Client: A tryptophan stands out on a strand at this site on PaaJ, a phenylacetate-CoA oxygenase subunit from Acidimicrobiales. What does the surface around it ask of a 64-residue minibinder?

Target: MSSVPATTVVDQVRRAVASVDDPEYPGVSIADLGLVETIEVEDGSDGPVAVVGLIPTFSGCPALDMIATDVQHAVTALTDVRDCDVRWLSGPVWSTARMSPAATASLADQYTVVLRRKDGGLRCPVCGSDDVAVQSDAGPTRCRAIAWCASCRNPVEVMR

Starting binder: DDEELFKEYLAMIAENREELFGEIRERVKKMKNERAKKLLLRILRIYKRYQPKEKKRRKRRRRR

Predicted complex (target, then binder):
């Protein structure tokens, strides 16, 4: 019988997955962005196999392959895990409600990223002004819009 | 002004012409607005990093 309980290995996997940052926002983890949906550990013939279910913020985002690779690397570095299967799930649909308050603060503070409010309003994370005009709805990464704050004269990224 | 320059460089990067990225980078580095400069450089790195998909497909087709 295995002497290593599955719940202990699951905790190790969870911590390893939470250490993976979004490649576009170093310092902001995929767990804090709400990308991690399921973590399971299965008993394989050669040892435990982790199965990690992730949800994408935008279907077709080019960062997805990089995230999956980083998760596999972080999890397979654990001595108690033989392999890691990363799966991109079709649901639930990602939304900003899945983000931790820490992620929201980090994006605003480190990267001048804001979330669009339900009424469509934007507020500059640098100066607090509402004089923010979207310049491109389909930003270069397709996951974000690009806007400009006329008050402090700086760009702002808009998530969603 | 800085807003017009930012918009111009953003549009140039979005055209995704990898052969121009070096020139665009050098122009962006000369911008005085530090936040605009940092954002454009980060976007440019993202575009450069994600180029391999097209090259991988063309390499497979030409292998024959």
């Amino acid at each position: 019988m295995s002497s290593v309980p599955a719940t202990t290995v699951v905790d190790q996997v969870r911590r390893a997955v939470a250490s993976v940052d979004d490649p576009e926002y170093p310092g902001v983890s995929i767990a804090d962005l709400g990308l991690v949906e399921t973590i399971e550990v299965e008993d394989g013939s050669d040892g435990p196999v982790a199965v990690v279910g992730l949800i994408p913020t935008f279907s077709g985002c080019p960062a997805l392959d990089m995230i999956a690779t980083d998760v596999q690397h972080a999890v397979t570095a654990l001595t108690d895990v033989r392999d890691c299967d990363v799966r991109w799930l079709s649901g639930p649909v990602w939304s900003t409600a899945r983000m931790s308050p820490a992620a929201t603060a980090s994006l605003a503070d480190q990267y001048t990223v804001v979330l669009r409010r339900k009424d469509g309003g934007l507020r500059c994370p640098v100066c607090g002004s509402d004089d923010v005009a979207v310049q491109s709805d389909a930003g270069p990464t397709r996951c974000r819009a690009i806007a400009w704050c006329a008050s402090c004269r700086n760009p702002v990224e808009v998530m969603r | 002004d800085d807003e017009e320059l930012f918009k111009e460089y953003l549009a140039m990067i979005a055209e995704n012409r990898e052969e121009l990225f070096g020139e665009i980078r050098e122009r962006v580095k000369k911008m005085k607005n530090e936040r605009a400069k940092k954002l454009l450089l980060r976007i440019l790195r993202i575009y450069k990093r994600y180029q391999p998909k097209e090259k991988k497909r063309r390499k497979r087709r030409r292998r024959r």

Consultant: The binder's first helix lies against that residue, the target's Trp148, while its third helix runs from the target's Pro155 and Glu157 toward Pro62 and Met66. All the structures and effects on binding described here come from computational prediction, not from laboratory measurement.

Client: What does the first step, Glu3Lys with Ile13Val, do for the binder?

Consultant: The pair is expected to enhance affinity, and both mutations carry forward. In the first helix, Lys3 still rests on the target's Trp148 but lacks the glutamate's hydrogen bond to Gln135. Binder position 13 has no lasting contact before or after. The contacts don't explain the gain, and neither mutation can be credited alone.

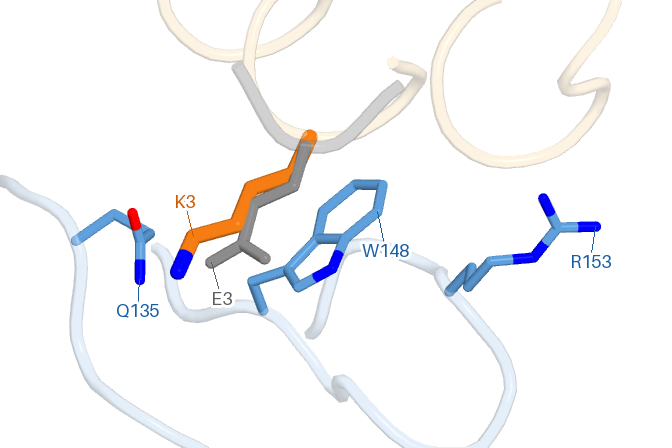
Glu3Lys, with the old side chain gray, the new one orange, and target Gln135, Trp148 and Arg153 blue. Each close-up shows one of several predicted models, with close polar atoms joined by dashes; the discussion ignores those that don't recur across predictions.

Client: What about adding Asn33Glu?

Consultant: Predicted affinity falls sharply, so it is dropped. Asn33, in a binder loop, hydrogen-bonds to the backbone of target Arg153, and the variant cannot be placed reliably. Glutamate is longer, charged and unable to donate a side-chain hydrogen bond, which may be why.

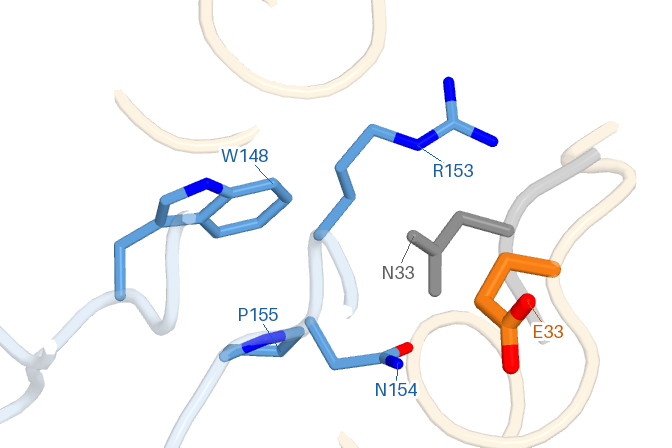
Asn33Glu laid onto the earlier pose, near target Arg153 and Asn154.

Client: And Tyr50Lys, in the third helix?

Consultant: Predicted affinity is about level, so tyrosine stays. Its ring lies on the target's Pro62 and Met66, whereas lysine keeps only Pro62. The binder also shifts, bringing its Phe6 and Leu10 against target Gln135 and taking its Asp2 off target Trp148. Gains and losses may cancel.

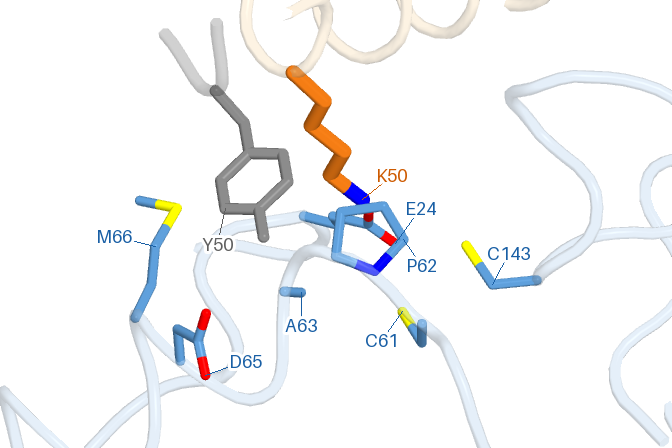
Tyr50Lys with target Pro62, Ala63 and Met66.

Client: How does Ala36Phe fare in the same helix?

Consultant: It is expected to reduce affinity greatly and is set aside. The alanine's methyl group sits against target Pro155, and with phenylalanine no dependable complex emerges. There is probably no room for a ring.

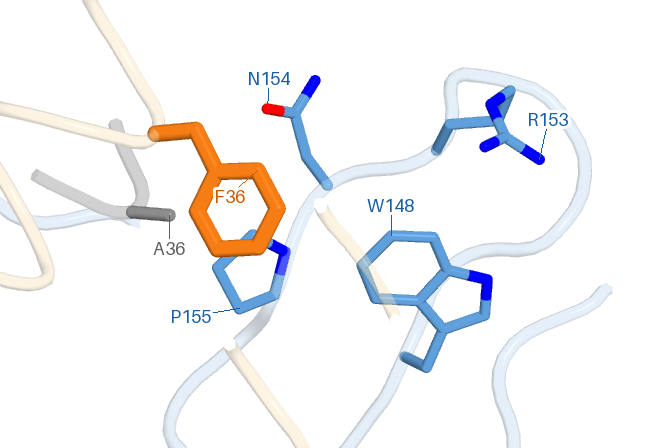
Ala36Phe beside target Trp148, Asn154 and Pro155.

Client: What happens with Ala36Gly and Arg42Ala together?

Consultant: Predicted affinity falls steeply, and neither is kept. Glycine removes the methyl on target Pro155 and may loosen the helix. Alanine removes an arginine that forms a salt bridge with the target's Glu157, hydrogen-bonds to its Glu24 backbone and leans on its Tyr25 and Tyr111. The variant's placement is uncertain, and either loss could be responsible.

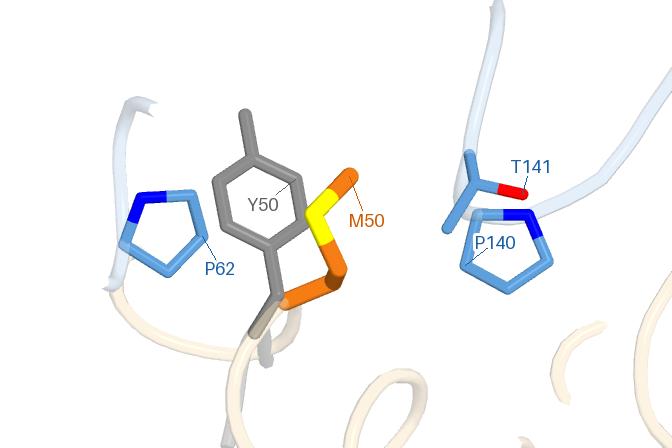
Arg42Ala among target Glu24, Tyr25, Tyr111 and Glu157.

Client: And Phe6Ile with Lys7Ser?

Consultant: One step comes before that Ala36Gly pair and belongs in the comparison: Asp2Ser with Tyr50Met, which leaves predicted affinity essentially unchanged and is not kept. Ser2 only grazes target Trp148, where aspartate rested, and Met50 keeps target Pro62 but loses Met66. As the binder shifts, its Arg35 gains a hydrogen bond to the target's Asp109 backbone, perhaps compensating.

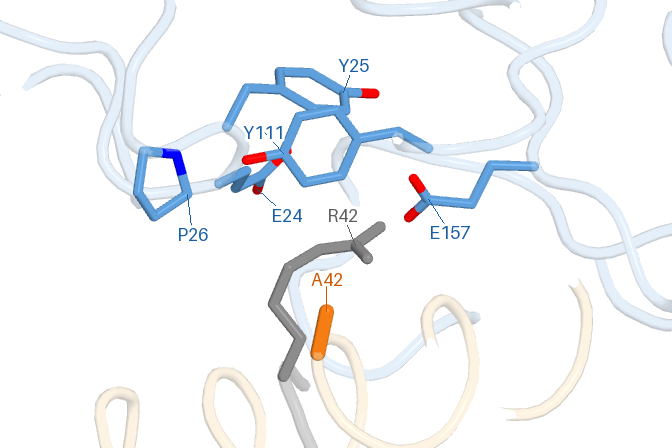
Arg42Ala with target Glu24, Tyr25 and Glu157.

Client: Then how do Phe6Ile and Lys7Ser compare with the best design so far?

Consultant: They are expected to reduce affinity and are left behind. In the first helix, Phe6 spans the target's Ile146, Trp148 and Pro155, while isoleucine misses Ile146. Ser7 hydrogen-bonds to target Gln135, which lysine only brushed. The lost packing may outweigh that bond, though the two mutations aren't separated.

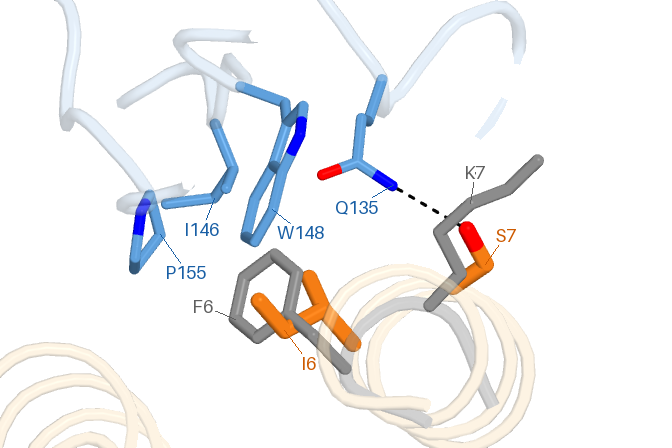
Phe6Ile and Lys7Ser with target Gln135, Ile146, Trp148 and Pro155.

Client: What does Arg45Ile do?

Consultant: Predicted affinity falls a long way, so arginine stays. This third-helix residue has no persistent contact with the target, yet the variant finds no convincing bound arrangement. The contacts don't account for it.

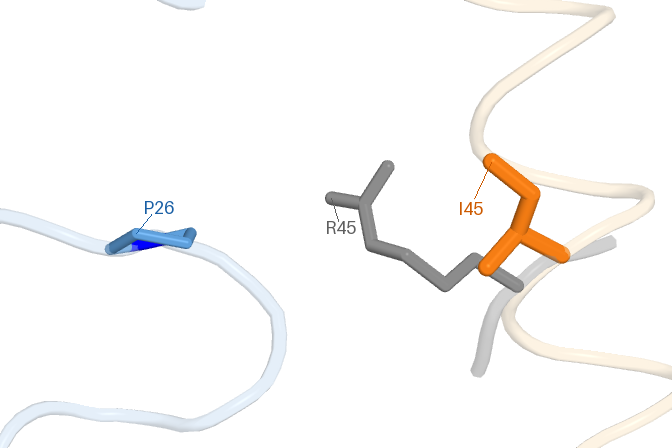
Arg45Ile near target Pro26.

Client: And Lys3Pro?

Consultant: A large fall in predicted affinity rules it out. Lysine lies against target Trp148, while the proline variant has no trustworthy placement. Proline constrains the backbone and might distort the start of the first helix.

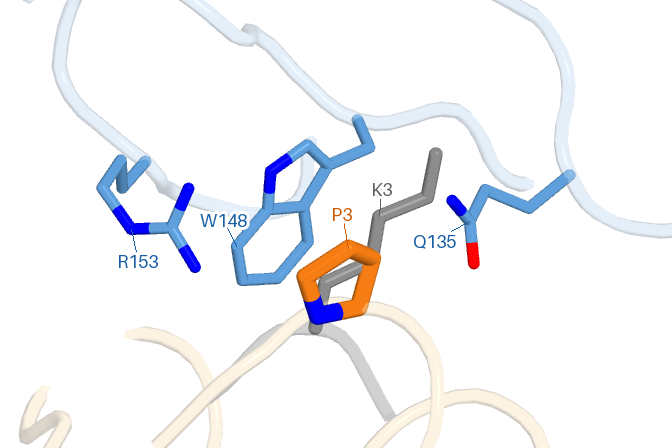
Lys3Pro beside target Gln135, Trp148 and Arg153.

Client: What about Lys3Thr?

Consultant: Predicted affinity holds roughly steady, and lysine remains. Threonine trades contact with the target's Trp148 for a hydrogen bond to its Arg153. The binder shifts, and its Asn33 switches from the target's Arg153 backbone to Asn154. A positive charge at binder position 3 thus seems dispensable.

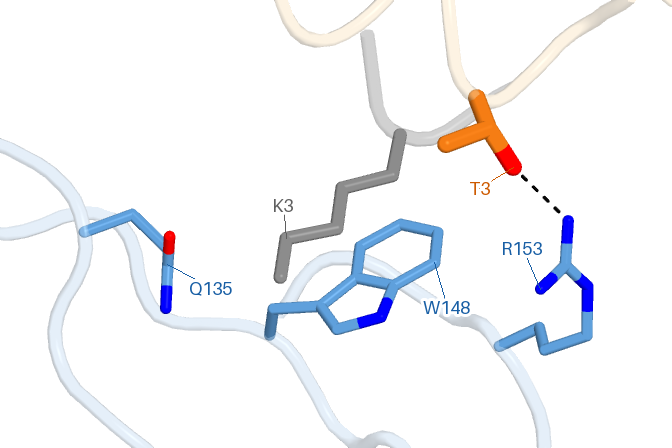
Lys3Thr beside target Gln135, Trp148 and Arg153.

Client: How does Phe6Tyr turn out?

Consultant: It is expected to reduce affinity severely and is discarded. Tyrosine adds only a hydroxyl, yet the complex can no longer be modelled with confidence. The spot phenylalanine fills among the target's Ile146, Trp148 and Pro155 may offer that group neither space nor a polar partner.

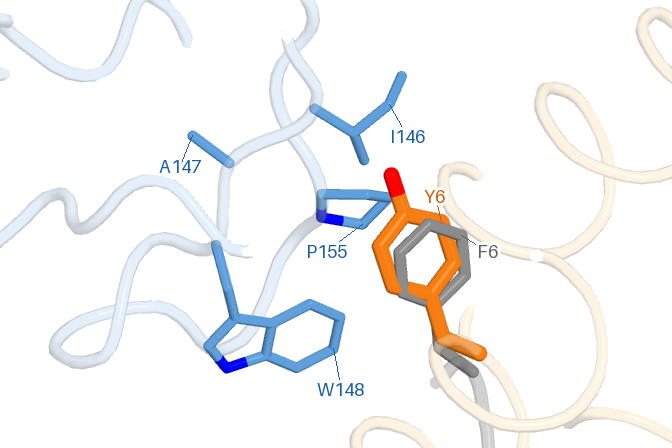
Phe6Tyr among target Ile146, Ala147, Trp148 and Pro155.

Client: And Phe6Asn with Lys7Gln?

Consultant: Predicted affinity falls far below that of the best design so far, so neither stays. With the placement unresolved, it is unclear what replaces the lysine's faint contact with target Gln135. A small polar asparagine probably suits the target's Ile146 and Trp148 poorly, although glutamine may share the blame.

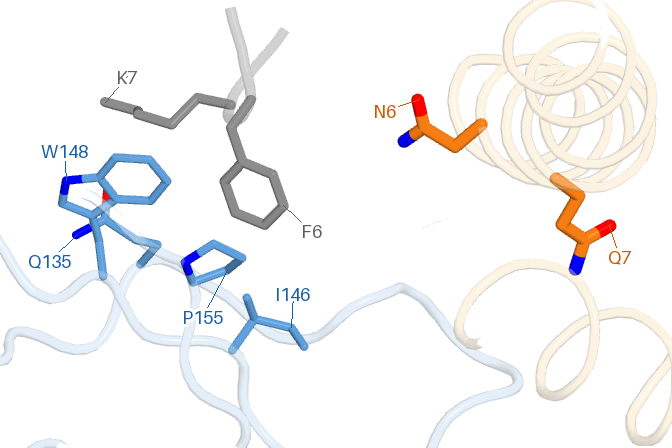
Phe6Asn and Lys7Gln laid onto the earlier pose, near target Gln135, Ile146 and Trp148.

Client: What comes of Leu39Phe?

Consultant: Predicted affinity rises, making this the best design so far. From the third helix, leucine meets the target's Ile146, Pro155 and Glu157. Phenylalanine keeps the latter two and reaches the target's Thr112 and Val156, so the broad ring plausibly fills this space more fully. The binder's Phe6 and Leu10 also settle against target Gln135.

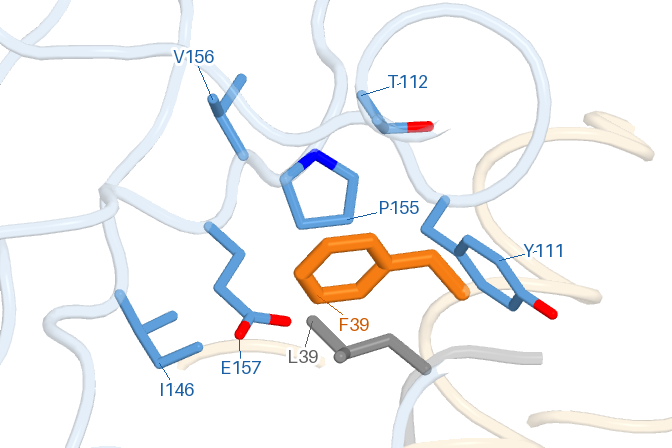
Leu39Phe with target Thr112, Pro155, Val156 and Glu157.

Client: And Ile43Gln, a turn further along?

Consultant: This step is expected to enhance affinity and carries forward. Isoleucine touches target Pro140, whereas glutamine hydrogen-bonds to target Glu157, an amide being a good donor for a carboxylate. The binder's Tyr47 now covers Pro140, so the polar bond may come at little cost in packing.

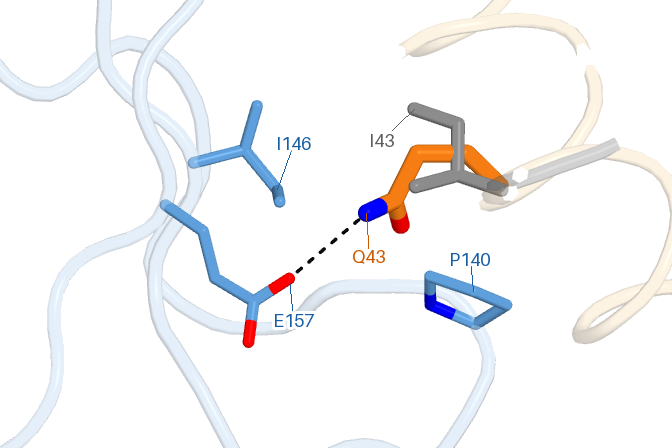
Ile43Gln with target Pro140, Ile146 and Glu157.

Client: What about Phe6Gly with Leu10Tyr?

Consultant: Predicted affinity falls heavily, and both are rejected. Tyr10 touches the same target residues as leucine: Gln135, Ser136 and Ile146. Gly6, however, loses the ring's hold on the target's Gln135, Ile146, Trp148 and Pro155. That is the likelier cause, though it isn't isolated.

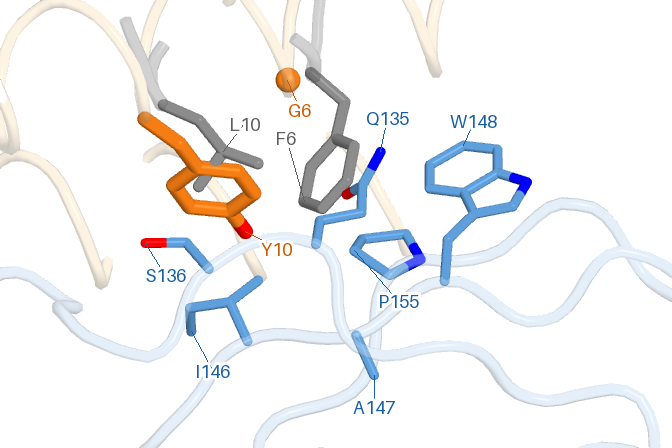
Phe6Gly and Leu10Tyr with target Gln135, Ser136, Ile146 and Trp148.

Client: And Lys3Met with Arg35Tyr?

Consultant: Together they are expected to reduce affinity greatly, so neither is adopted. Met3 stays on target Trp148. In the third helix, Tyr35 keeps the hydrogen bond to target Thr112 but bonds to the backbone of target Pro155 in place of Asp109. The binder's Asn33 loses its bond to target Arg153, and its Phe39 leaves Thr112. Disturbing those neighbours may be costly, but methionine cannot be cleared.

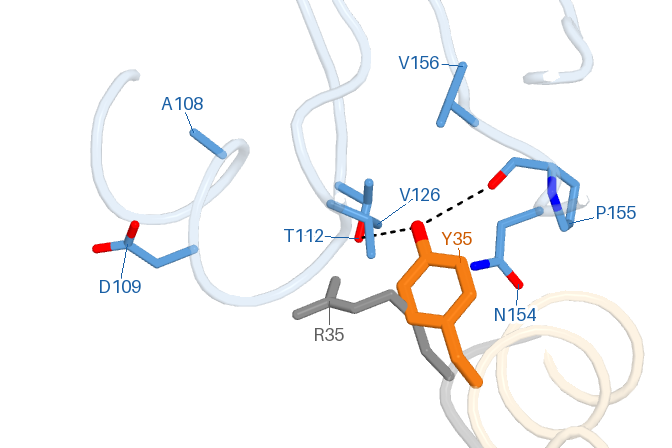
Arg35Tyr with target Asp109, Thr112, Val126, Asn154 and Pro155.

Client: Which design is best overall?

Consultant: The one carrying Glu3Lys, Ile13Val, Leu39Phe and Ile43Gln. Its predicted affinity is far above the starting binder's, and its interface is modelled with confidence.

Final binder: DDKELFKEYLAMVAENREELFGEIRERVKKMKNERAKKFLLRQLRIYKRYQPKEKKRRKRRRRR

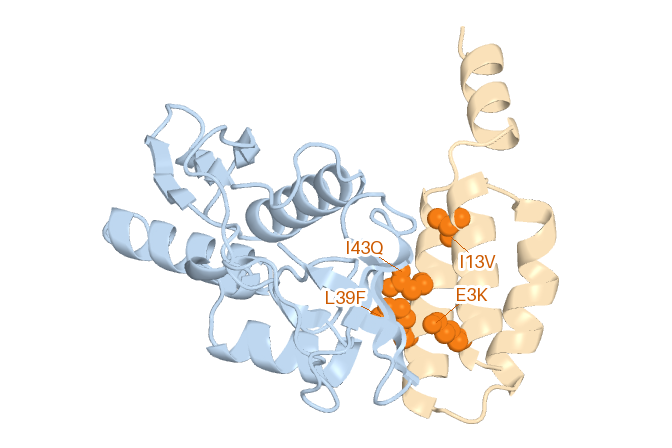
The final complex, with the target pale blue, the binder pale orange and the changed side chains as orange spheres.

Client: So what does this target want from a binder?

Consultant: The predictions favor phenylalanines at binder positions 6 and 39, covering the target's strand surface around Ile146, Trp148 and Pro155, with a small alanine at 36. They also favor polar partners for target Glu157, here the binder's Gln43 and Arg42. Binder Asn33 is worth keeping for its bond to the target's backbone, as is Arg35, though both arginines are changed only in paired mutations.

Binder position 50 tolerates lysine or methionine, and position 3 accepts threonine. The predictions argue against proline at 3, glutamate at 33, a bulky ring at 36, and a smaller or more polar side chain at 6. They also disfavor isoleucine at 45, a reminder that a residue without steady contacts is not necessarily free to change.